# Nanobody design against a *Streptomyces* transcriptional activator domain

The target is a bacterial transcriptional activator domain-containing protein from *Streptomyces*; the sequence used may be a single domain of it.

Target sequence: MRGRPFSGADLTWAAARIQEMLVRITDVAHTLATWHRTAPRPDLTAARRVVTRGLDIDDSAEILYQDWMLIENQAGNRAGVSAAYETLRTVNQRLEIGMEGETEKVFDTIMSRTAS

Starting design, a nanobody (VHH), numbered sequentially along the chain: QVQLQESGGGLVQAGGSLRLSCAASGRTNSIFAMGWFRQAPGKEREFVATVEFIPDPTVYADFVKGRFTLSRDNAKNMVYLQMNSLKPEDTAVYYCGADLQDYNLWNEEYYDYWGQGTQVTVSS

The predicted pose of the binder on its target:
Amino acid sequence: MRGRPFSGADLTWAAARIQEMLVRITDVAHTLATWHRTAPRPDLTAARRVVTRGLDIDDSAEILYQDWMLIENQAGNRAGVSAAYETLRTVNQRLEIGMEGETEKVFDTIMSRTAS
Amino acid sequence: QVQLQESGGGLVQAGGSLRLSCAASGRTNSIFAMGWFRQAPGKEREFVATVEFIPDPTVYADFVKGRFTLSRDNAKNMVYLQMNSLKPEDTAVYYCGADLQDYNLWNEEYYDYWGQGTQVTVSS
Repeated sequence: MRGRPFSGADLTWAAARIQEMLVRITDVAHTLATWHRTAPRPDLTAARRVVTRGLDIDDSAEILYQDWMLIENQAGNRAGVSAAYETLRTVNQRLEIGMEGETEKVFDTIMSRTAS
Repeated sequence: QVQLQESGGGLVQAGGSLRLSCAASGRTNSIFAMGWFRQAPGKEREFVATVEFIPDPTVYADFVKGRFTLSRDNAKNMVYLQMNSLKPEDTAVYYCGADLQDYNLWNEEYYDYWGQGTQVTVSS
């Protein structure tokens, strides 16, 4: 006697729930990282940790790479800015998706300045 | 270079409202954040509110939370400070600043360009 197979509706519901969870996790990570780096006394170590943990869960969350670049810029770490950008570019290439315009704008604005 | 022009200051009764505007012109593509500081006679310039342009979080000093709202018009490189429930303690010259470095939004030392200031006077 065959058990009941998973239906397309069951798989669709599961995928939608997983996606909703990833969005909420990303929103929390982005909010916390922003809070840490924009505080009167920025805590860039905490901000970086939050971004890293968010990316461990969803390494395609492009907003967290924007946060990462901003954090590394605030730390004076231009190599870290480039590393965050290149990491996202590699992820997007594997996923066959393009880079968002806002991400390019963040990167270009940071890198157009000369560190001194 | 960046030029900043404030407007909207004036005299208002306690409990009243004012809306300050700041227009940025020049090389505005380099701006990370624009915000407002204020300076009362005999006091140091103090942080009021700032918005980052990319991304767009807004931060407020605790003393103005809930009374002031900062907004921006991305297309026009404008920021607006809506000030409600004004108190005599809010009397100051309000300065618009542009931050091109994004190191610390609260610290005036990291703001690269400033407007001339606009006087806000709140009478009791």

Every structure and every binding outcome on this page is a computer prediction, and none has been measured.

## CDR1: position 32

Round 1 tests F32V in the binder's CDR1. It is predicted to destabilize the complex strongly, so the template stays as it is. In the template, F32 rests against T109 and I110 on a target helix and R113 in the loop beyond. With V32 the model no longer settles on a reliable interface, so there are no new contacts to read. Valine is much smaller than phenylalanine and has no ring, which probably leaves this patch poorly filled.

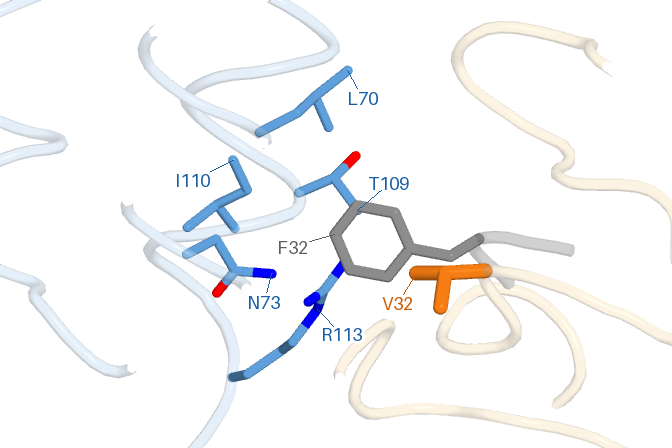
F32V close-up: old side chain in gray, new one in orange, and target residues L70, N73, T109, I110 and R113 in blue. Only one of the repeated predictions is pictured each time, with dashes for its possible hydrogen bonds; the text goes by what most predictions agree on, which may be fewer bonds.

Round 2 tries F32Y at the same position. This variant also scores below the template, though by a smaller margin than F32V, and the template is unchanged. The ring is kept, yet the predicted pose is again too uncertain to interpret. The mutation adds a hydroxyl, and a likely reason for the loss is that this polar group suits the largely nonpolar surface of T109 and I110 less well.

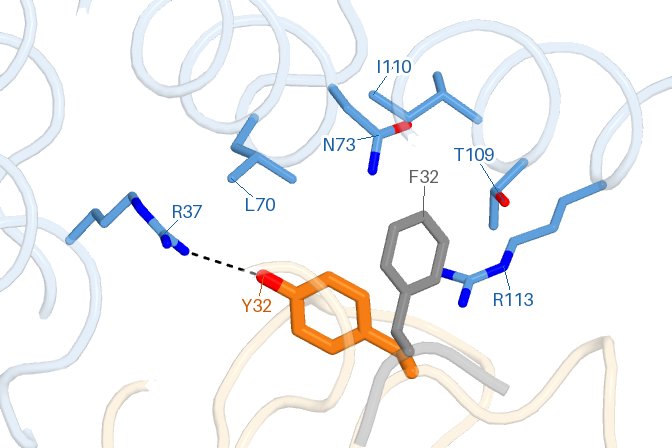
F32Y close-up, with target residues R37, L70, N73, T109, I110 and R113.

## CDR3: positions 102, 105 and 106

Round 3 moves to CDR3 with D102Y. The mutation is predicted to destabilize the complex, and the template stands. D102 forms a salt bridge with the target's R37. Y102 gives that up and instead touches L70, N73, T109 and I110, while F32 loses its contacts with I110 and R113. The new ring probably crowds F32 out of part of its site, so one aromatic contact is gained at the expense of another.

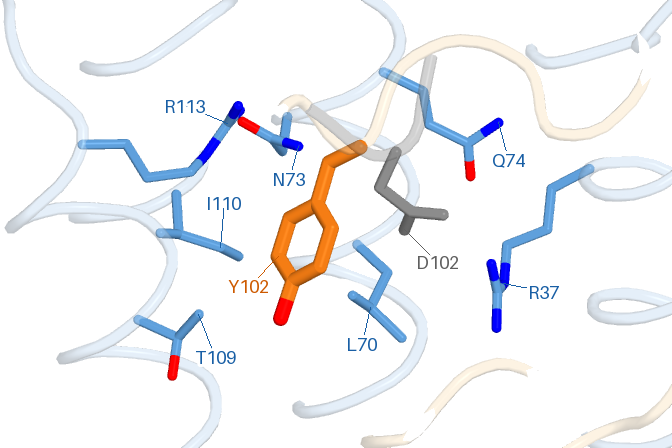
D102Y close-up, with target residues R37, L70, N73, Q74, T109, I110 and R113.

Round 4 is L105W, also in CDR3. It scores far below the template and is not carried forward. L105 sits against T38, at the end of a target helix. For W105 the prediction offers no dependable placement, so the contacts cannot say what goes wrong. Tryptophan is much bulkier than leucine, and the simplest inference is that this spot lacks room for it.

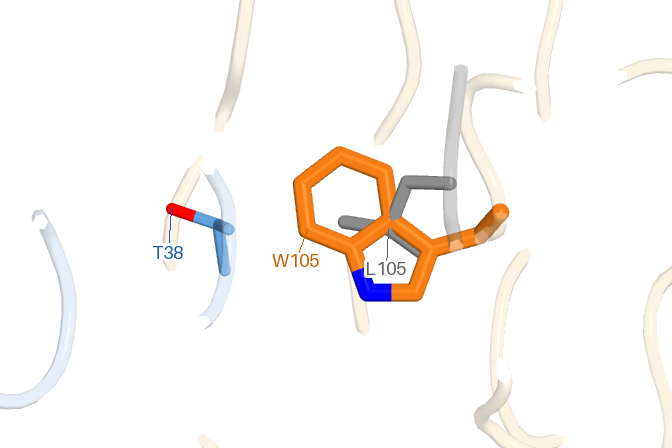
L105W laid onto the earlier design's pose, with target residue T38.

Round 5 is W106G, one position along. A strong destabilization is predicted, and the template remains in place. W106 does two jobs: its side chain hydrogen-bonds to the backbone of T38, and its ring covers A39 and P40 in the target loop. Glycine has no side chain to do either, and the model finds no trustworthy interface without it. Losing both the large nonpolar surface and the hydrogen bond plausibly accounts for the size of the drop.

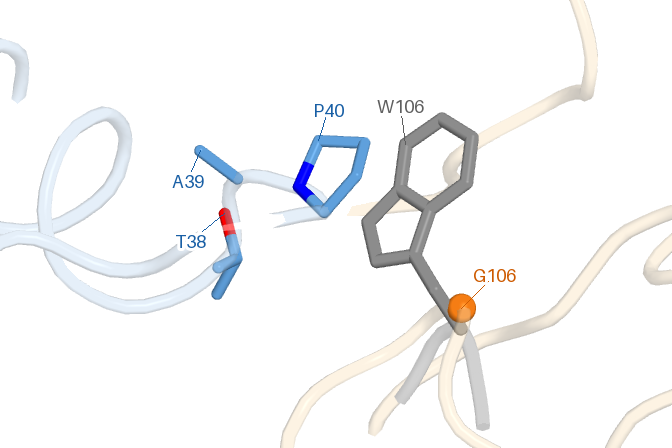
W106G close-up, with target residues T38, A39 and P40.

## CDR2: positions 54, 55 and 57, with 103 from CDR3

Round 6 turns to CDR2 with P57V. This one is predicted to stabilize the complex, and it becomes the new template. P57 touches T34 on the target, and so does V57. The other recorded change is at F32, which gains contact with L70 and loses R113. Both side chains at 57 are small and nonpolar, so the contacts only hint at why valine scores better.

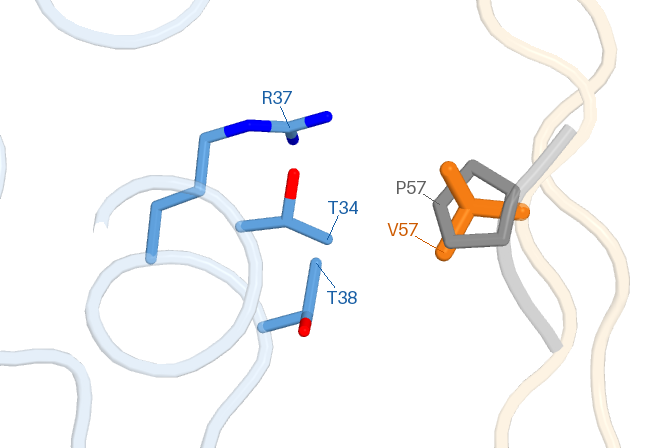
P57V close-up, with target residues T34, R37 and T38.

Round 7 combines P55Q + Y103V. The pair scores above the template and replaces it. P55 only touches L70; Q55 keeps that contact and adds hydrogen bonds to R37 and D67, a reasonable use of a polar side chain beside charged residues. In CDR3, Y103 touches Q74 and also hydrogen-bonds to it through its own backbone; V103 keeps only the backbone bond. Around them, I54 exchanges K105 for L70 and T109, V57 reaches T38, and F32 gives up L70. This round alone cannot divide the credit between the two mutations.

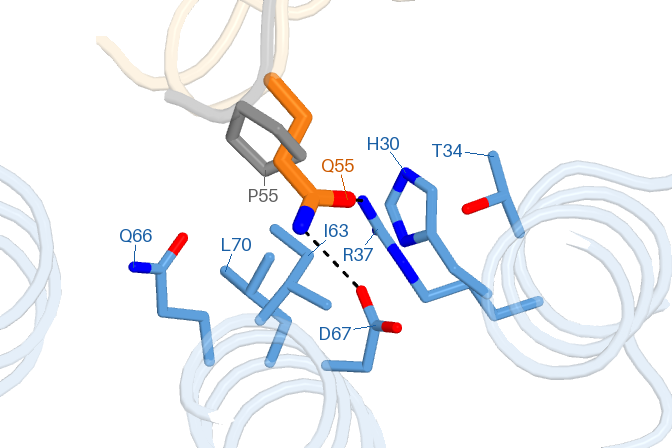
P55Q close-up, with target residues H30, T34, R37, I63, Q66, D67 and L70.

Round 8 is Q55P, which puts proline back while leaving V103 in place. The predicted outcome is essentially level with the template, which keeps Q55. P55 now touches H30, and the hydrogen bonds to R37 and D67 are gone. I54 returns to K105 and leaves L70 and T109, while V57 loses T38. Losing those hydrogen bonds makes no clear difference to the score, which suggests that Y103V may carry much of round 7's predicted gain.

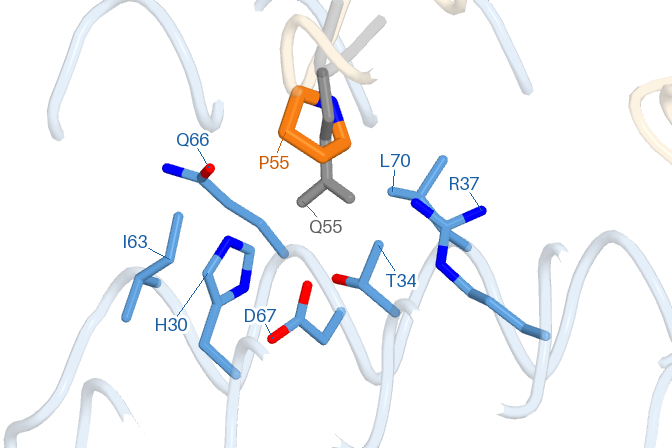
Q55P close-up, with target residues H30, T34, R37, I63, Q66, D67 and L70.

Round 9 is I54L. It is predicted to stabilize the complex and becomes the template. I54 touches L70, V106 and T109; L54 keeps V106 and T109 but exchanges L70 for K105. The two side chains have the same atoms and differ only in branching, so leucine's shape may simply fit this patch better. The exchange of one contact for another does not settle the matter.

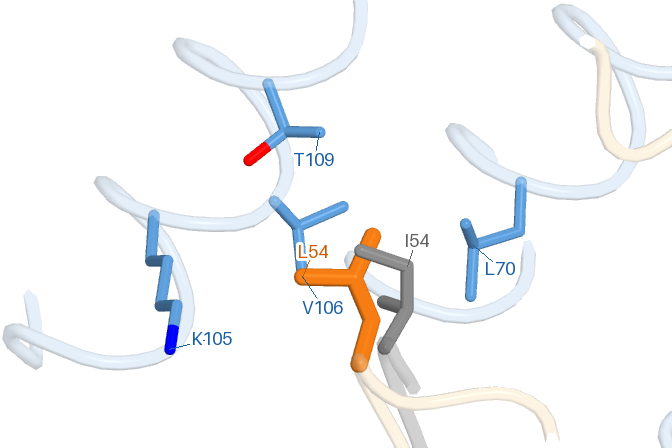
I54L close-up, with target residues L70, K105, V106 and T109.

Round 10 is V57I. It scores about even with the template, which is retained. I57 touches the same two target residues as V57, T34 and T38. Isoleucine is only slightly larger and equally nonpolar, which fits the flat result.

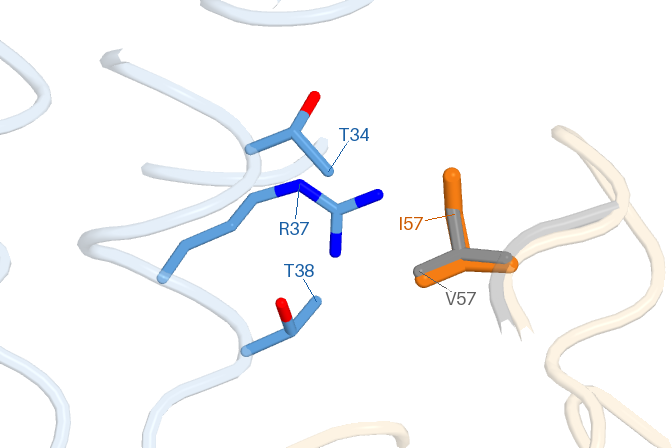
V57I close-up, with target residues T34, R37 and T38.

## Position 54 with 104, and the CDR1 ring

Round 11 joins L54Y + N104G. Together they are predicted to destabilize the complex, and neither is kept. Y54 holds on to V106 and T109, gains L70 and I110, and loses K105. In CDR3, the side chain of N104 hydrogen-bonds to the backbone of P40 and rests on P42; G104 makes no lasting contact with the target. F32 also moves from I110 to R113. Glycine's missing side chain is a plausible part of the loss, but the two mutations were not tested apart.

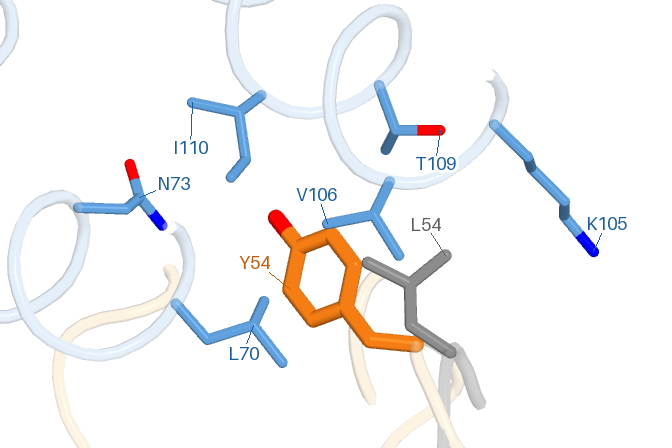
L54Y close-up, with target residues L70, N73, K105, V106, T109 and I110.

Round 12 is F32W in CDR1. The variant scores below the template, which does not change. F32 touches T109 and I110 here; W32 keeps I110, loses T109 and picks up L70 and N73. Q101 loses its backbone hydrogen bond to N73, and D102 loses its salt bridge with R37. The larger ring probably cannot sit where phenylalanine does without disturbing the neighboring CDR3.

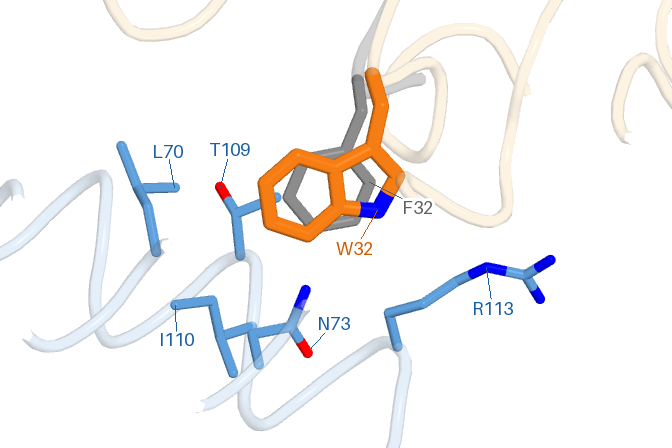
F32W close-up, with target residues L70, N73, T109, I110 and R113.

Round 13 is F32Y, the mutation from round 2 now placed on the newer template. It is predicted to destabilize the complex, and the template holds. This time there is a pose to read: Y32 hydrogen-bonds to N73 and touches R113, but leaves T109 and I110. L54 exchanges K105 for L70, and D102 gives up R37 for a hydrogen bond to N73. The added hydroxyl appears to favor polar partners over the nonpolar contacts that phenylalanine makes.

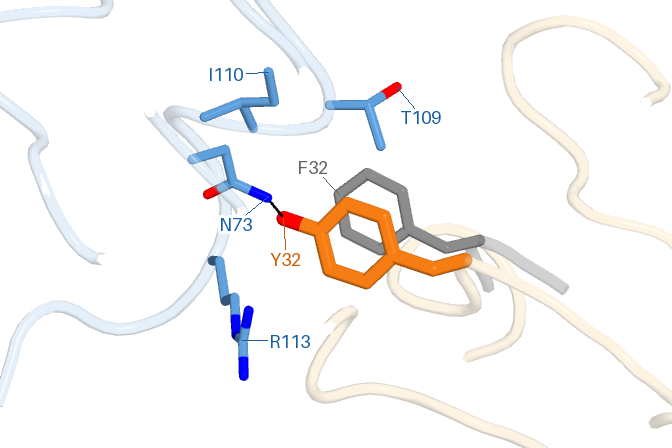
F32Y close-up on the newer template, with target residues N73, T109, I110 and R113.

## CDR3 and CDR2 around R37 and T38

Round 14 is D102S. No real change is predicted, and the template keeps D102. The salt bridge with R37 disappears, S102 makes only slight contact with N73, Q74 and R113, and Q101 loses its backbone bond to N73. The contacts alone would suggest a penalty, so they do not explain the level score. The salt bridge may simply contribute little overall.

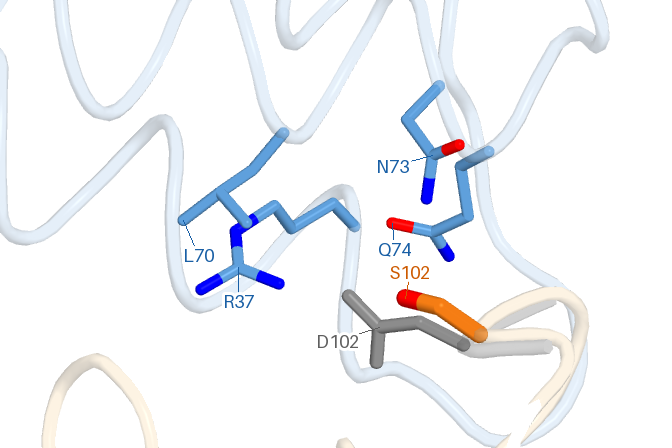
D102S close-up, with target residues R37, L70, N73 and Q74.

Round 15 is V57F in CDR2. It scores below the template and is dropped. F57 still touches T38 but no longer T34, and the nearby E52 loses its salt bridge with R37. Phenylalanine is considerably larger than valine or isoleucine, so crowding is the likely cause.

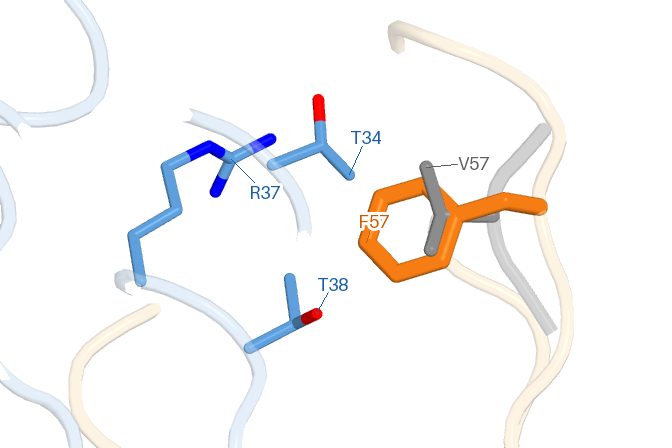
V57F close-up, with target residues T34, R37 and T38.

Round 16 pairs Q101E + D102N. The prediction is close to neutral, and the template is unchanged. Q101 hydrogen-bonds through its backbone to N73 and R113; E101 keeps only N73. N102 has no salt bridge and only grazes R37, L70, N73 and Q74. One mutation adds a negative charge and the other removes one, which may help explain the balance, though their separate effects are unknown.

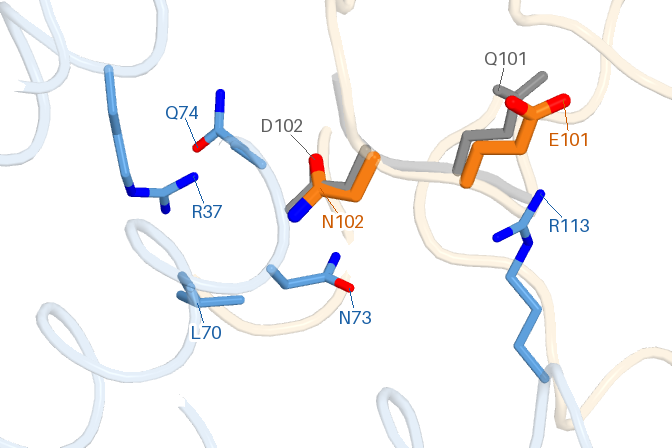
Q101E + D102N close-up, with target residues R37, L70, N73, Q74 and R113.

Round 17 pairs L105E + W106F. The double variant is predicted to destabilize the complex strongly, and the template stands. F106 still covers A39 and P40 but loses the side-chain hydrogen bond to the backbone of T38, which phenylalanine cannot make. E105 has only a marginal contact with T38, and V57 loses T38 as well. A charged group in place of a nonpolar one may also hurt, but the pair cannot be separated.

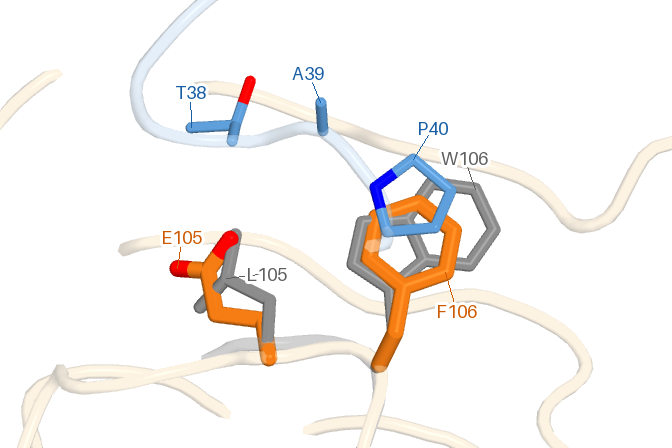
L105E + W106F close-up, with target residues T38, A39 and P40.

## The final design

The best design is the template from round 9. It differs from the start by I54L + P55Q + P57V + Y103V and is predicted to bind far better than the starting nanobody.

Final design: QVQLQESGGGLVQAGGSLRLSCAASGRTNSIFAMGWFRQAPGKEREFVATVEFLQDVTVYADFVKGRFTLSRDNAKNMVYLQMNSLKPEDTAVYYCGADLQDVNLWNEEYYDYWGQGTQVTVSS

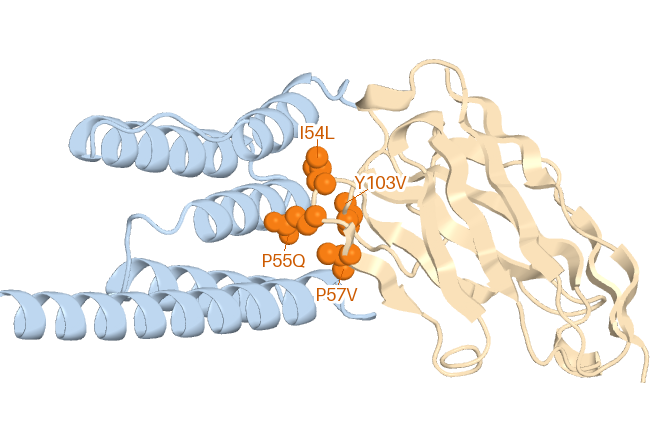
The whole final complex, with the target in pale blue, the binder in pale orange, and the side chains that differ from the start as orange spheres.

## What this target wants from a binder

The predictions favor phenylalanine at 32, set against T109 and I110. Valine, tyrosine and tryptophan all score lower there, so the site seems to want a nonpolar ring of that size.

In CDR3, W106 looks central, since it combines a broad ring over A39 and P40 with a hydrogen bond to T38. Glycine is strongly disfavored; phenylalanine was seen only alongside L105E. Position 105 favors leucine against T38. Tryptophan is strongly disfavored, and glutamate is doubtful because it was tested only in that pair.

In CDR2, position 57 favors a compact, branched nonpolar side chain facing T34 and T38: valine and isoleucine score alike, while phenylalanine is too much. Position 54 favors leucine near K105, V106 and T109; tyrosine is unproven, having been tested only with N104G. Position 55 tolerates either glutamine or proline on the current template.

Position 102 is more forgiving than its salt bridge with R37 suggests. Serine scores level, as does asparagine when paired with Q101E, but bulky tyrosine is best avoided. Valine at 103 is a reasonable choice that keeps the backbone bond to Q74, and N104 is worth keeping for its contacts with P40 and P42, although its own contribution has not been isolated.